# Minibinder edits against an Activator of Hsp90 ATPase homologue 1/2-like C-terminal domain-containing protein

Target sequence: MSKPEFVYVTYIATTPEKLWEALTSNEFAKRYWFGTELHSDWRVGSPFALVTDGITTDVGQILESDPPRRLSYTFQHVLKDEFRNEQPTKVVFAIEQHGNSVKLTLTHERFEGAGRLLDAVSNGWPAILSGLKSLLETGTALAIPRSALGKGG

Starting binder, 90 residues: MELFTPEEIEALRRAAKRVKKLRDPDGKEVTADEFIELLKNAPPNSADFFYLVAALWIYAHKAAGYNENDPDVKELKRILREKILKLQAQ

Predicted structure:
Amino acid sequence: MSKPEFVYVTYIATTPEKLWEALTSNEFAKRYWFGTELHSDWRVGSPFALVTDGITTDVGQILESDPPRRLSYTFQHVLKDEFRNEQPTKVVFAIEQHGNSVKLTLTHERFEGAGRLLDAVSNGWPAILSGLKSLLETGTALAIPRSALGKGG
Amino acid sequence: MELFTPEEIEALRRAAKRVKKLRDPDGKEVTADEFIELLKNAPPNSADFFYLVAALWIYAHKAAGYNENDPDVKELKRILREKILKLQAQ
């Protein structure tokens, strides 16, 4: 039986190389990922970390890094809160050029089942990726209230 | 079973001592010696283990000014990459 997954697909008026830069740049991530710092050298076998206000919230290991087409890594929340998981999940970004746009497919998989973690990423990813699209197309990310993300609620 | 040899631990400690601020898995600031002890004792494939590996790697590289040729950084990356790949292959 397959494990649950979350899939998000969007088209962005940009190039594959620019989208890759946005997905792998701390400077871009701070803008579309709600102030999150994104740290890695993006080589297979290397770690990455998400950092907010000096606190590491999530870590992973790079599984695939084929710029500008495909990036995948494990993803694990490491704070001692209700989203902490001992079993890493997997995030996959697939980038395909379609004319003057790129198709971005995010797949977040390897969840042990339906639960708070799957629900959290299912609310978080659309906000993050919509902000990414806005940033790349207009130069401005989105201002999404924390309450709209479903976490405080 | 020991994941790291004593020589590997000392190499990781040298790199850790260059980092200005290290934090344990609870977010508490710790010394380099305390950090390395946590890494030695963390169960492999645990969330704490992967946090400690990622934090050490990333912040030691930053402390070296992102110099890929820094000897401590090169040795740290070699050691940690080897262990991560070994654990992924299981």

The site was a set of target strands, including H39, G45–A49, T56 and V59–Q61, bordered by loops carrying R43, V44, K80, R84 and E86. Helices 3 and 4 of the binder lay against it, while binder D26 and D48 formed salt bridges with target K80 and R84, respectively.

All structures and outcomes here were computed, not measured in an experiment. Each candidate was made from and compared with the reference, meaning the best design up to that point.

## Around target Q61 and V59

The first candidate carried I84L in helix 4, where the isoleucine had packed against target Q61. The calculation favored it, and it became the reference. Leucine still lay against Q61 but also reached target P47, and its backbone hydrogen-bonded to Q61. Branching one carbon farther from the backbone probably let it bridge the two residues better.

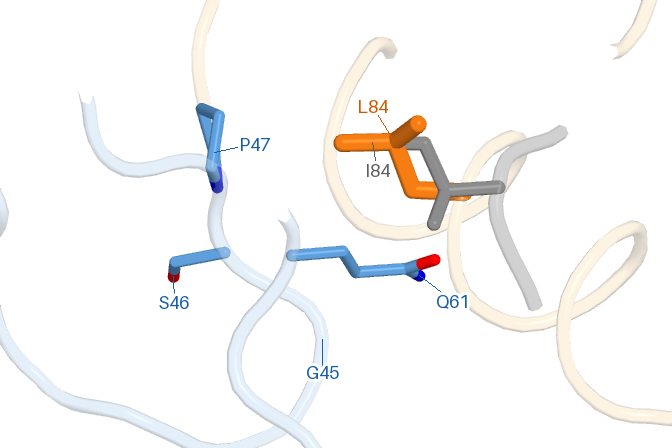
I84L beside target G45, S46, P47 and Q61, with the old side chain in gray, the new one in orange and target residues in blue. Only one of the repeated predictions is pictured each time, with dashes for its possible hydrogen bonds; the text counts only contacts that most of the models share.

L84A then cut that leucine, with its contacts to P47 and Q61, down to a methyl group. This was disfavored. Alanine only grazed target G45 and Q61, and the backbone hydrogen bond disappeared. Binder F50 gained packing on Q61 while binder Q88 lost it. Position 84 apparently needed a longer side chain to fill the gap.

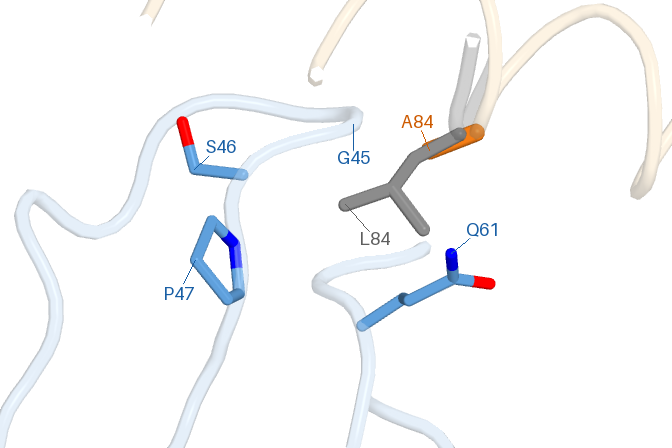
L84A with target G45, S46, P47 and Q61.

In helix 3, A54F put an aromatic ring in place of an alanine resting on target V59. The calculation strongly disfavored the edit. No reliable binding pose emerged, so there were no new contacts to interpret, although the ring may have been too large for the space.

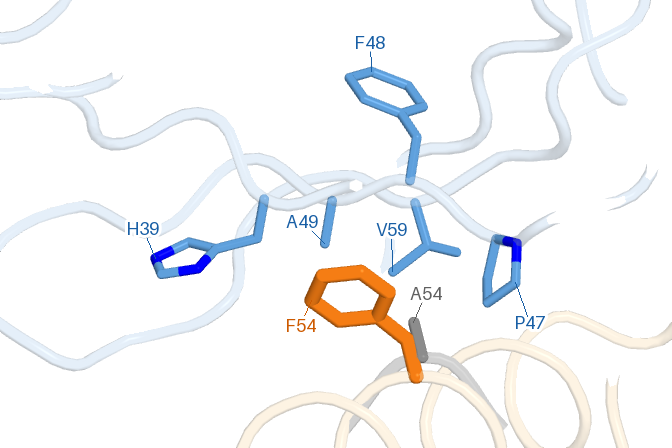
A54F with target H39, P47, F48, A49 and V59.

## The target's R43–S46 segment and nearby binder positions

Binder L85 covered target V44 and G45, and L85Q exchanged it for a polar residue of similar size. The candidate was disfavored. Glutamine made no persistent contact with the target, and the distant backbone hydrogen bond from binder A47 to target E86 was lost too. An amide was probably a poor substitute for hydrocarbon on this small patch.

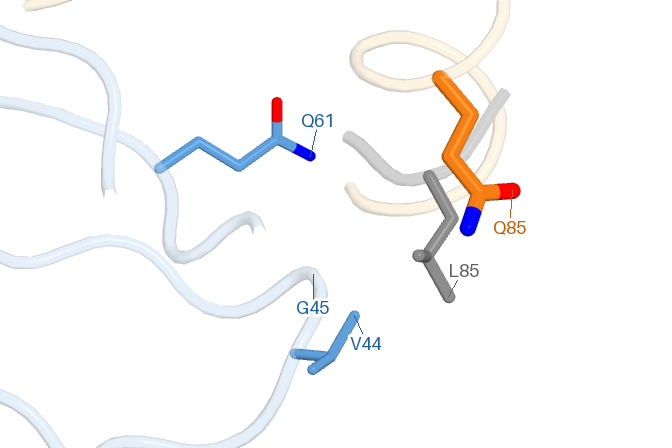
L85Q with target V44, G45 and Q61.

R81K kept the positive charge of a binder arginine that hydrogen-bonded to the backbone of target V44 and lay against G45. It was disfavored by a wide margin. Lysine held no stable contact, and both the A47 bond to target E86 and the packing of Q88 on target Q61 vanished. Charge alone evidently could not replace arginine's longer reach and flat guanidinium group.

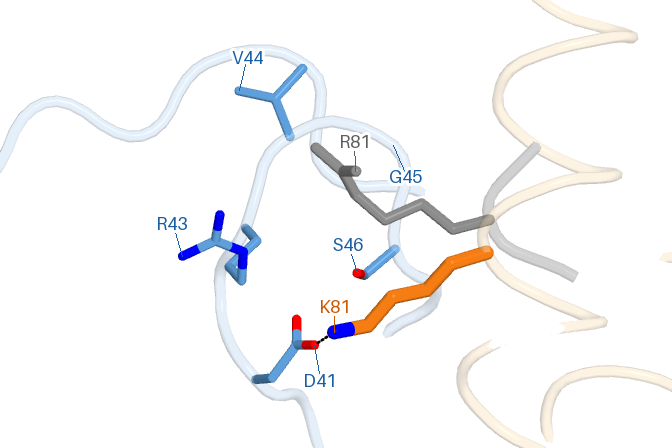
R81K with target D41, R43, V44, G45 and S46.

R81E reversed the charge of the same arginine at V44 and G45, close to the target's positively charged R43. The calculation came out heavily against it and could not place the binder with confidence. Glutamate might have complemented R43, but its carboxylate could not donate a hydrogen bond to the target backbone, which may have mattered more.

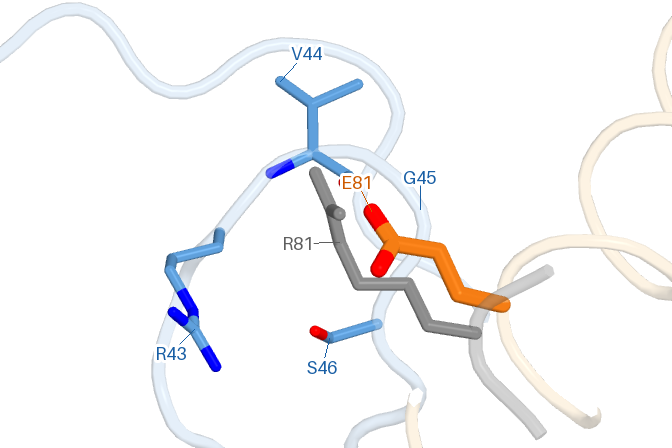
R81E with target R43, V44, G45 and S46.

With R81F, a flat nonpolar ring replaced the arginine that engaged V44 and G45. This too was strongly disfavored. Phenylalanine still touched G45 but offered no hydrogen bond. Elsewhere, binder A47 lost its bond to E86, L85 its packing on G45, and Q88 its packing on Q61. Covering the glycine did not seem sufficient to seat the helix.

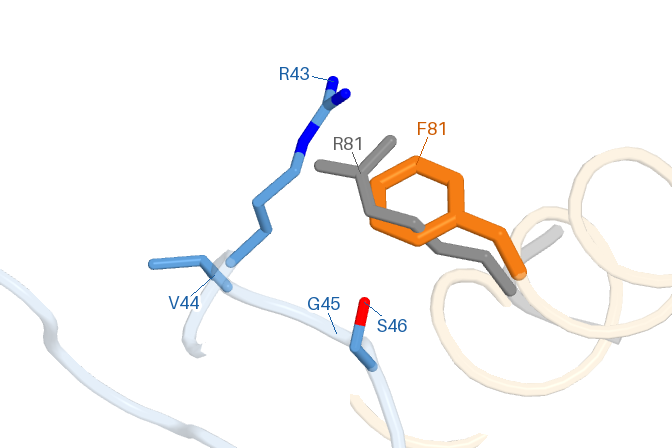
R81F with target R43, V44, G45 and S46.

H61E changed a histidine in the binder's helix 3 that had no consistent contact with the target. It was favored by the calculation and joined I84L in the reference. The glutamate made no consistent contact either, so the contacts did not explain the gain. An effect on overall charge or on the binder's own helices was possible.

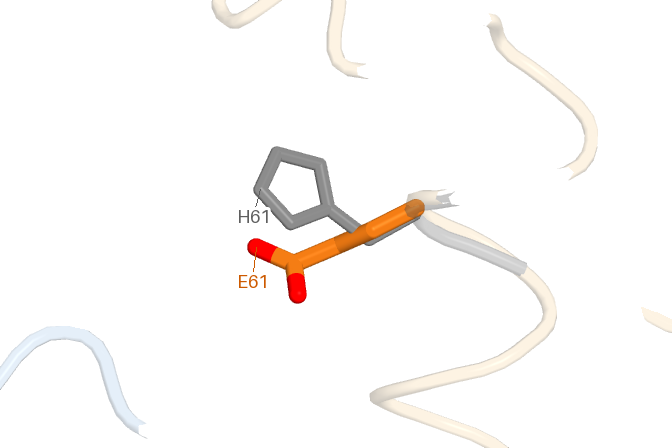
H61E, with no target residue close enough to be drawn.

In this reference, binder R81 packed against target R43 as well as G45, despite the like charges, and still bonded to the V44 backbone. R81Q made it shorter and neutral. The result was strongly disfavored. Glutamine preserved the hydrogen bond but lost the packing on R43 and G45, while binder I58 picked up target A49. Taken together, the substitutions suggested that arginine was useful because it supplied hydrogen bonding and broad packing at once.

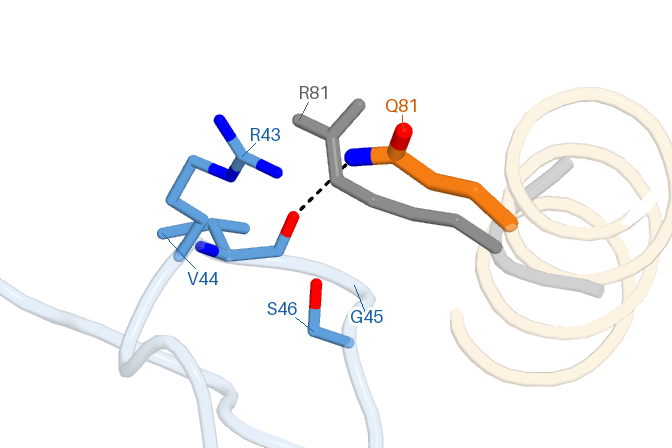
R81Q with target R43, V44, G45 and S46.

L85Q was tried again, now with E61 present, replacing the leucine over target V44 and G45. This time the calculation disfavored it strongly. Glutamine retained G45 but not V44, and binder R81 no longer packed against R43. Both attempts pointed to a need for nonpolar contact with V44, which may also have steadied the neighboring arginine.

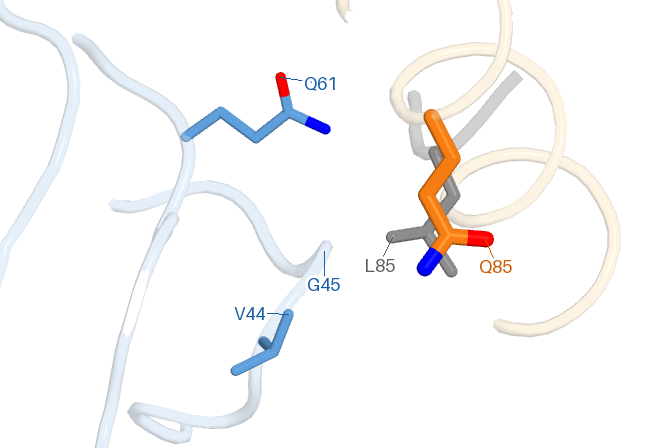
L85Q with target V44, G45 and Q61.

Near the end of helix 4, Q88H replaced a glutamine that hydrogen-bonded to target Q61 and packed against both Q61 and L63. The edit was disfavored. Histidine kept only L63, and binder R81 again lost its packing on R43. The flexible amide probably met Q61 at an angle that the stiffer ring could not match.

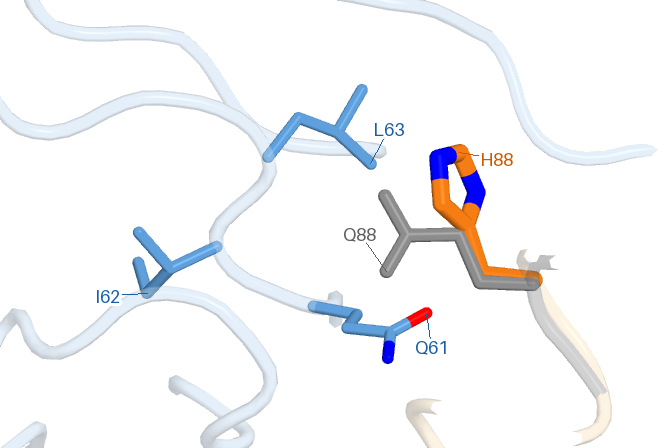
Q88H with target Q61, I62 and L63.

## Helix 3 across the target's strands

Binder F50 by then only brushed target V59, Q76 and P88. F50W enlarged its ring, and the calculation disfavored the change. Tryptophan packed on target Q61 and binder I58 gained A49, but binder L84 lost its packing on Q61 and L85 lost V44. The indole may have gained its contact by crowding helix 4.

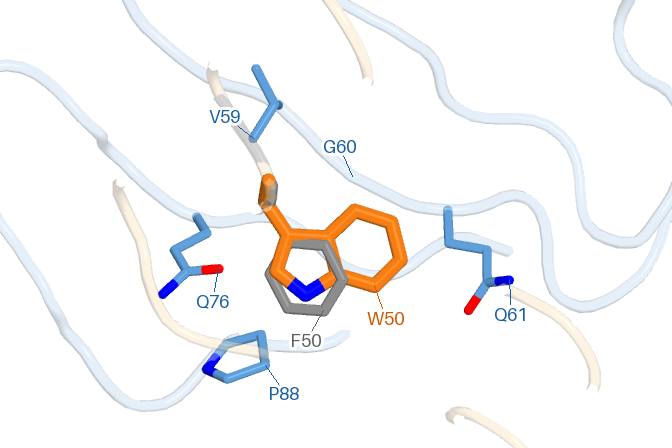
F50W with target V59, G60, Q61, Q76 and P88.

A54W placed the largest side chain where alanine sat against target V59. It was heavily disfavored. Tryptophan spread over target H39, P47, A49, V51 and T56, and binder A47 made new contacts with Q76 and V78. However, the V59 contact was gone, binder I58 left H39, and L84 lost its backbone bond to Q61. The added contacts likely reflected a binder pushed out of position.

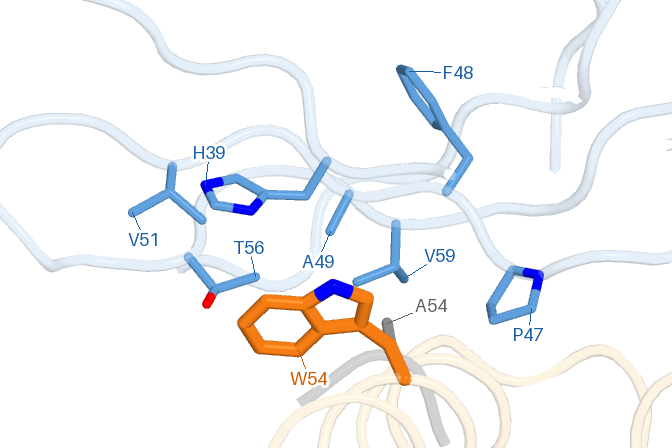
A54W with target H39, P47, F48, A49, V51, T56 and V59.

A54F was then repeated on the reference containing E61, again replacing the alanine on V59. Once more the calculation strongly disfavored it. A pose was obtained this time, with the ring against target P47, V59 and G60. Those contacts did not themselves explain the penalty, but all the aromatic candidates here were consistent with helix 3 needing to lie close to the strands.

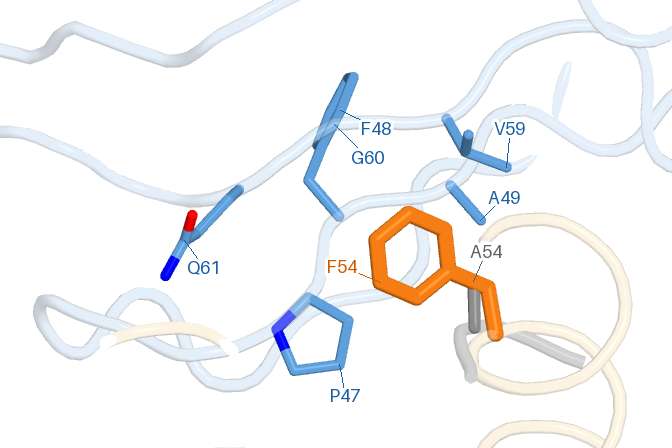
A54F with target P47, F48, A49, V59, G60 and Q61.

F50M exchanged the ring that skimmed target V59, Q76 and P88 for an unbranched, flexible chain. The calculation favored this candidate, which became the reference. Methionine settled against target G60. It could probably follow the shallow surface over the glycine more easily than either phenylalanine or tryptophan.

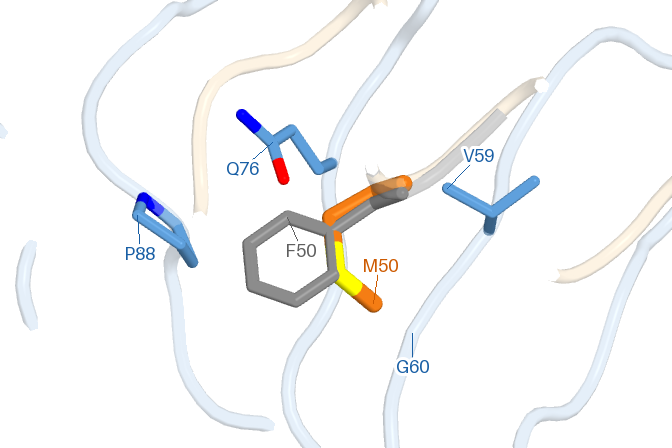
F50M with target V59, G60, Q76 and P88.

I58V removed one carbon from a binder isoleucine that lay against target H39. It was favored and carried forward. Valine kept H39 and added target V51, while binder W57 gained packing on D41 and Q88 gave up L63. The smaller side chain may have allowed this end of helix 3 to sit closer.

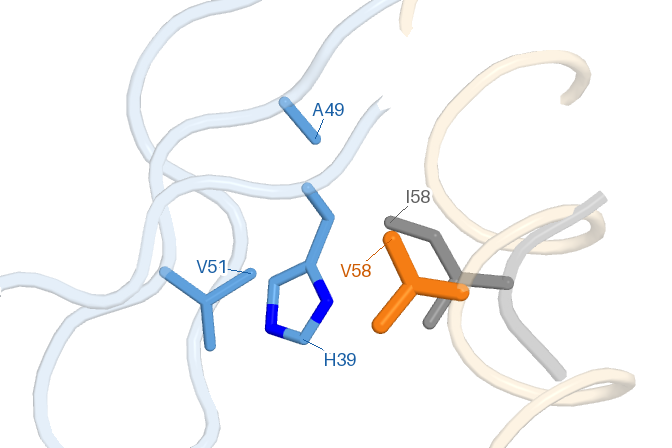
I58V with target H39, A49 and V51.

## The whole interface

The best design combined F50M + I58V + H61E + I84L. The calculation strongly favored it over the starting binder, and its predicted interface was confident.

Final binder: MELFTPEEIEALRRAAKRVKKLRDPDGKEVTADEFIELLKNAPPNSADFMYLVAALWVYAEKAAGYNENDPDVKELKRILREKLLKLQAQ

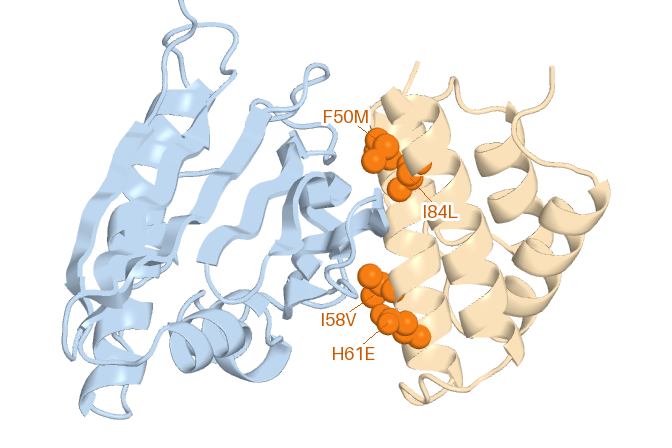
The final complex, with the target in pale blue, the binder in pale orange and the side chains that differ from the start as orange spheres.

In helix 4, the predictions favored arginine at binder position 81 for both bonding and packing along the target's R43–S46 segment. They favored leucine at 84 beside target P47 and Q61, leucine at 85 over V44 and G45, and glutamine at 88 to hydrogen-bond with Q61.

In helix 3, they favored modest nonpolar side chains: alanine at 54 against target V59, valine at 58 against H39 and V51, and methionine at 50, although its G60 contact was not evident in the final model. Glutamate was preferred to histidine at binder position 61 without a clear structural reason.

Other contacts came from positions that were never varied, so their importance remained untested. Binder Y51 lay on target T56 and V78, V53 on P47, and W57 on D41, S46 and P47. Binder D26 and D48 paired with target K80, D48 also with R84, and the A47 backbone bonded to E86.

The predictions argued against aromatic bulk at binder position 54, a larger ring at 50, alanine at 84, glutamine at 85, histidine at 88, and every replacement tried for R81. Overall, they favored helices lying close to the target's strands, with extra bulk avoided even when it added contacts.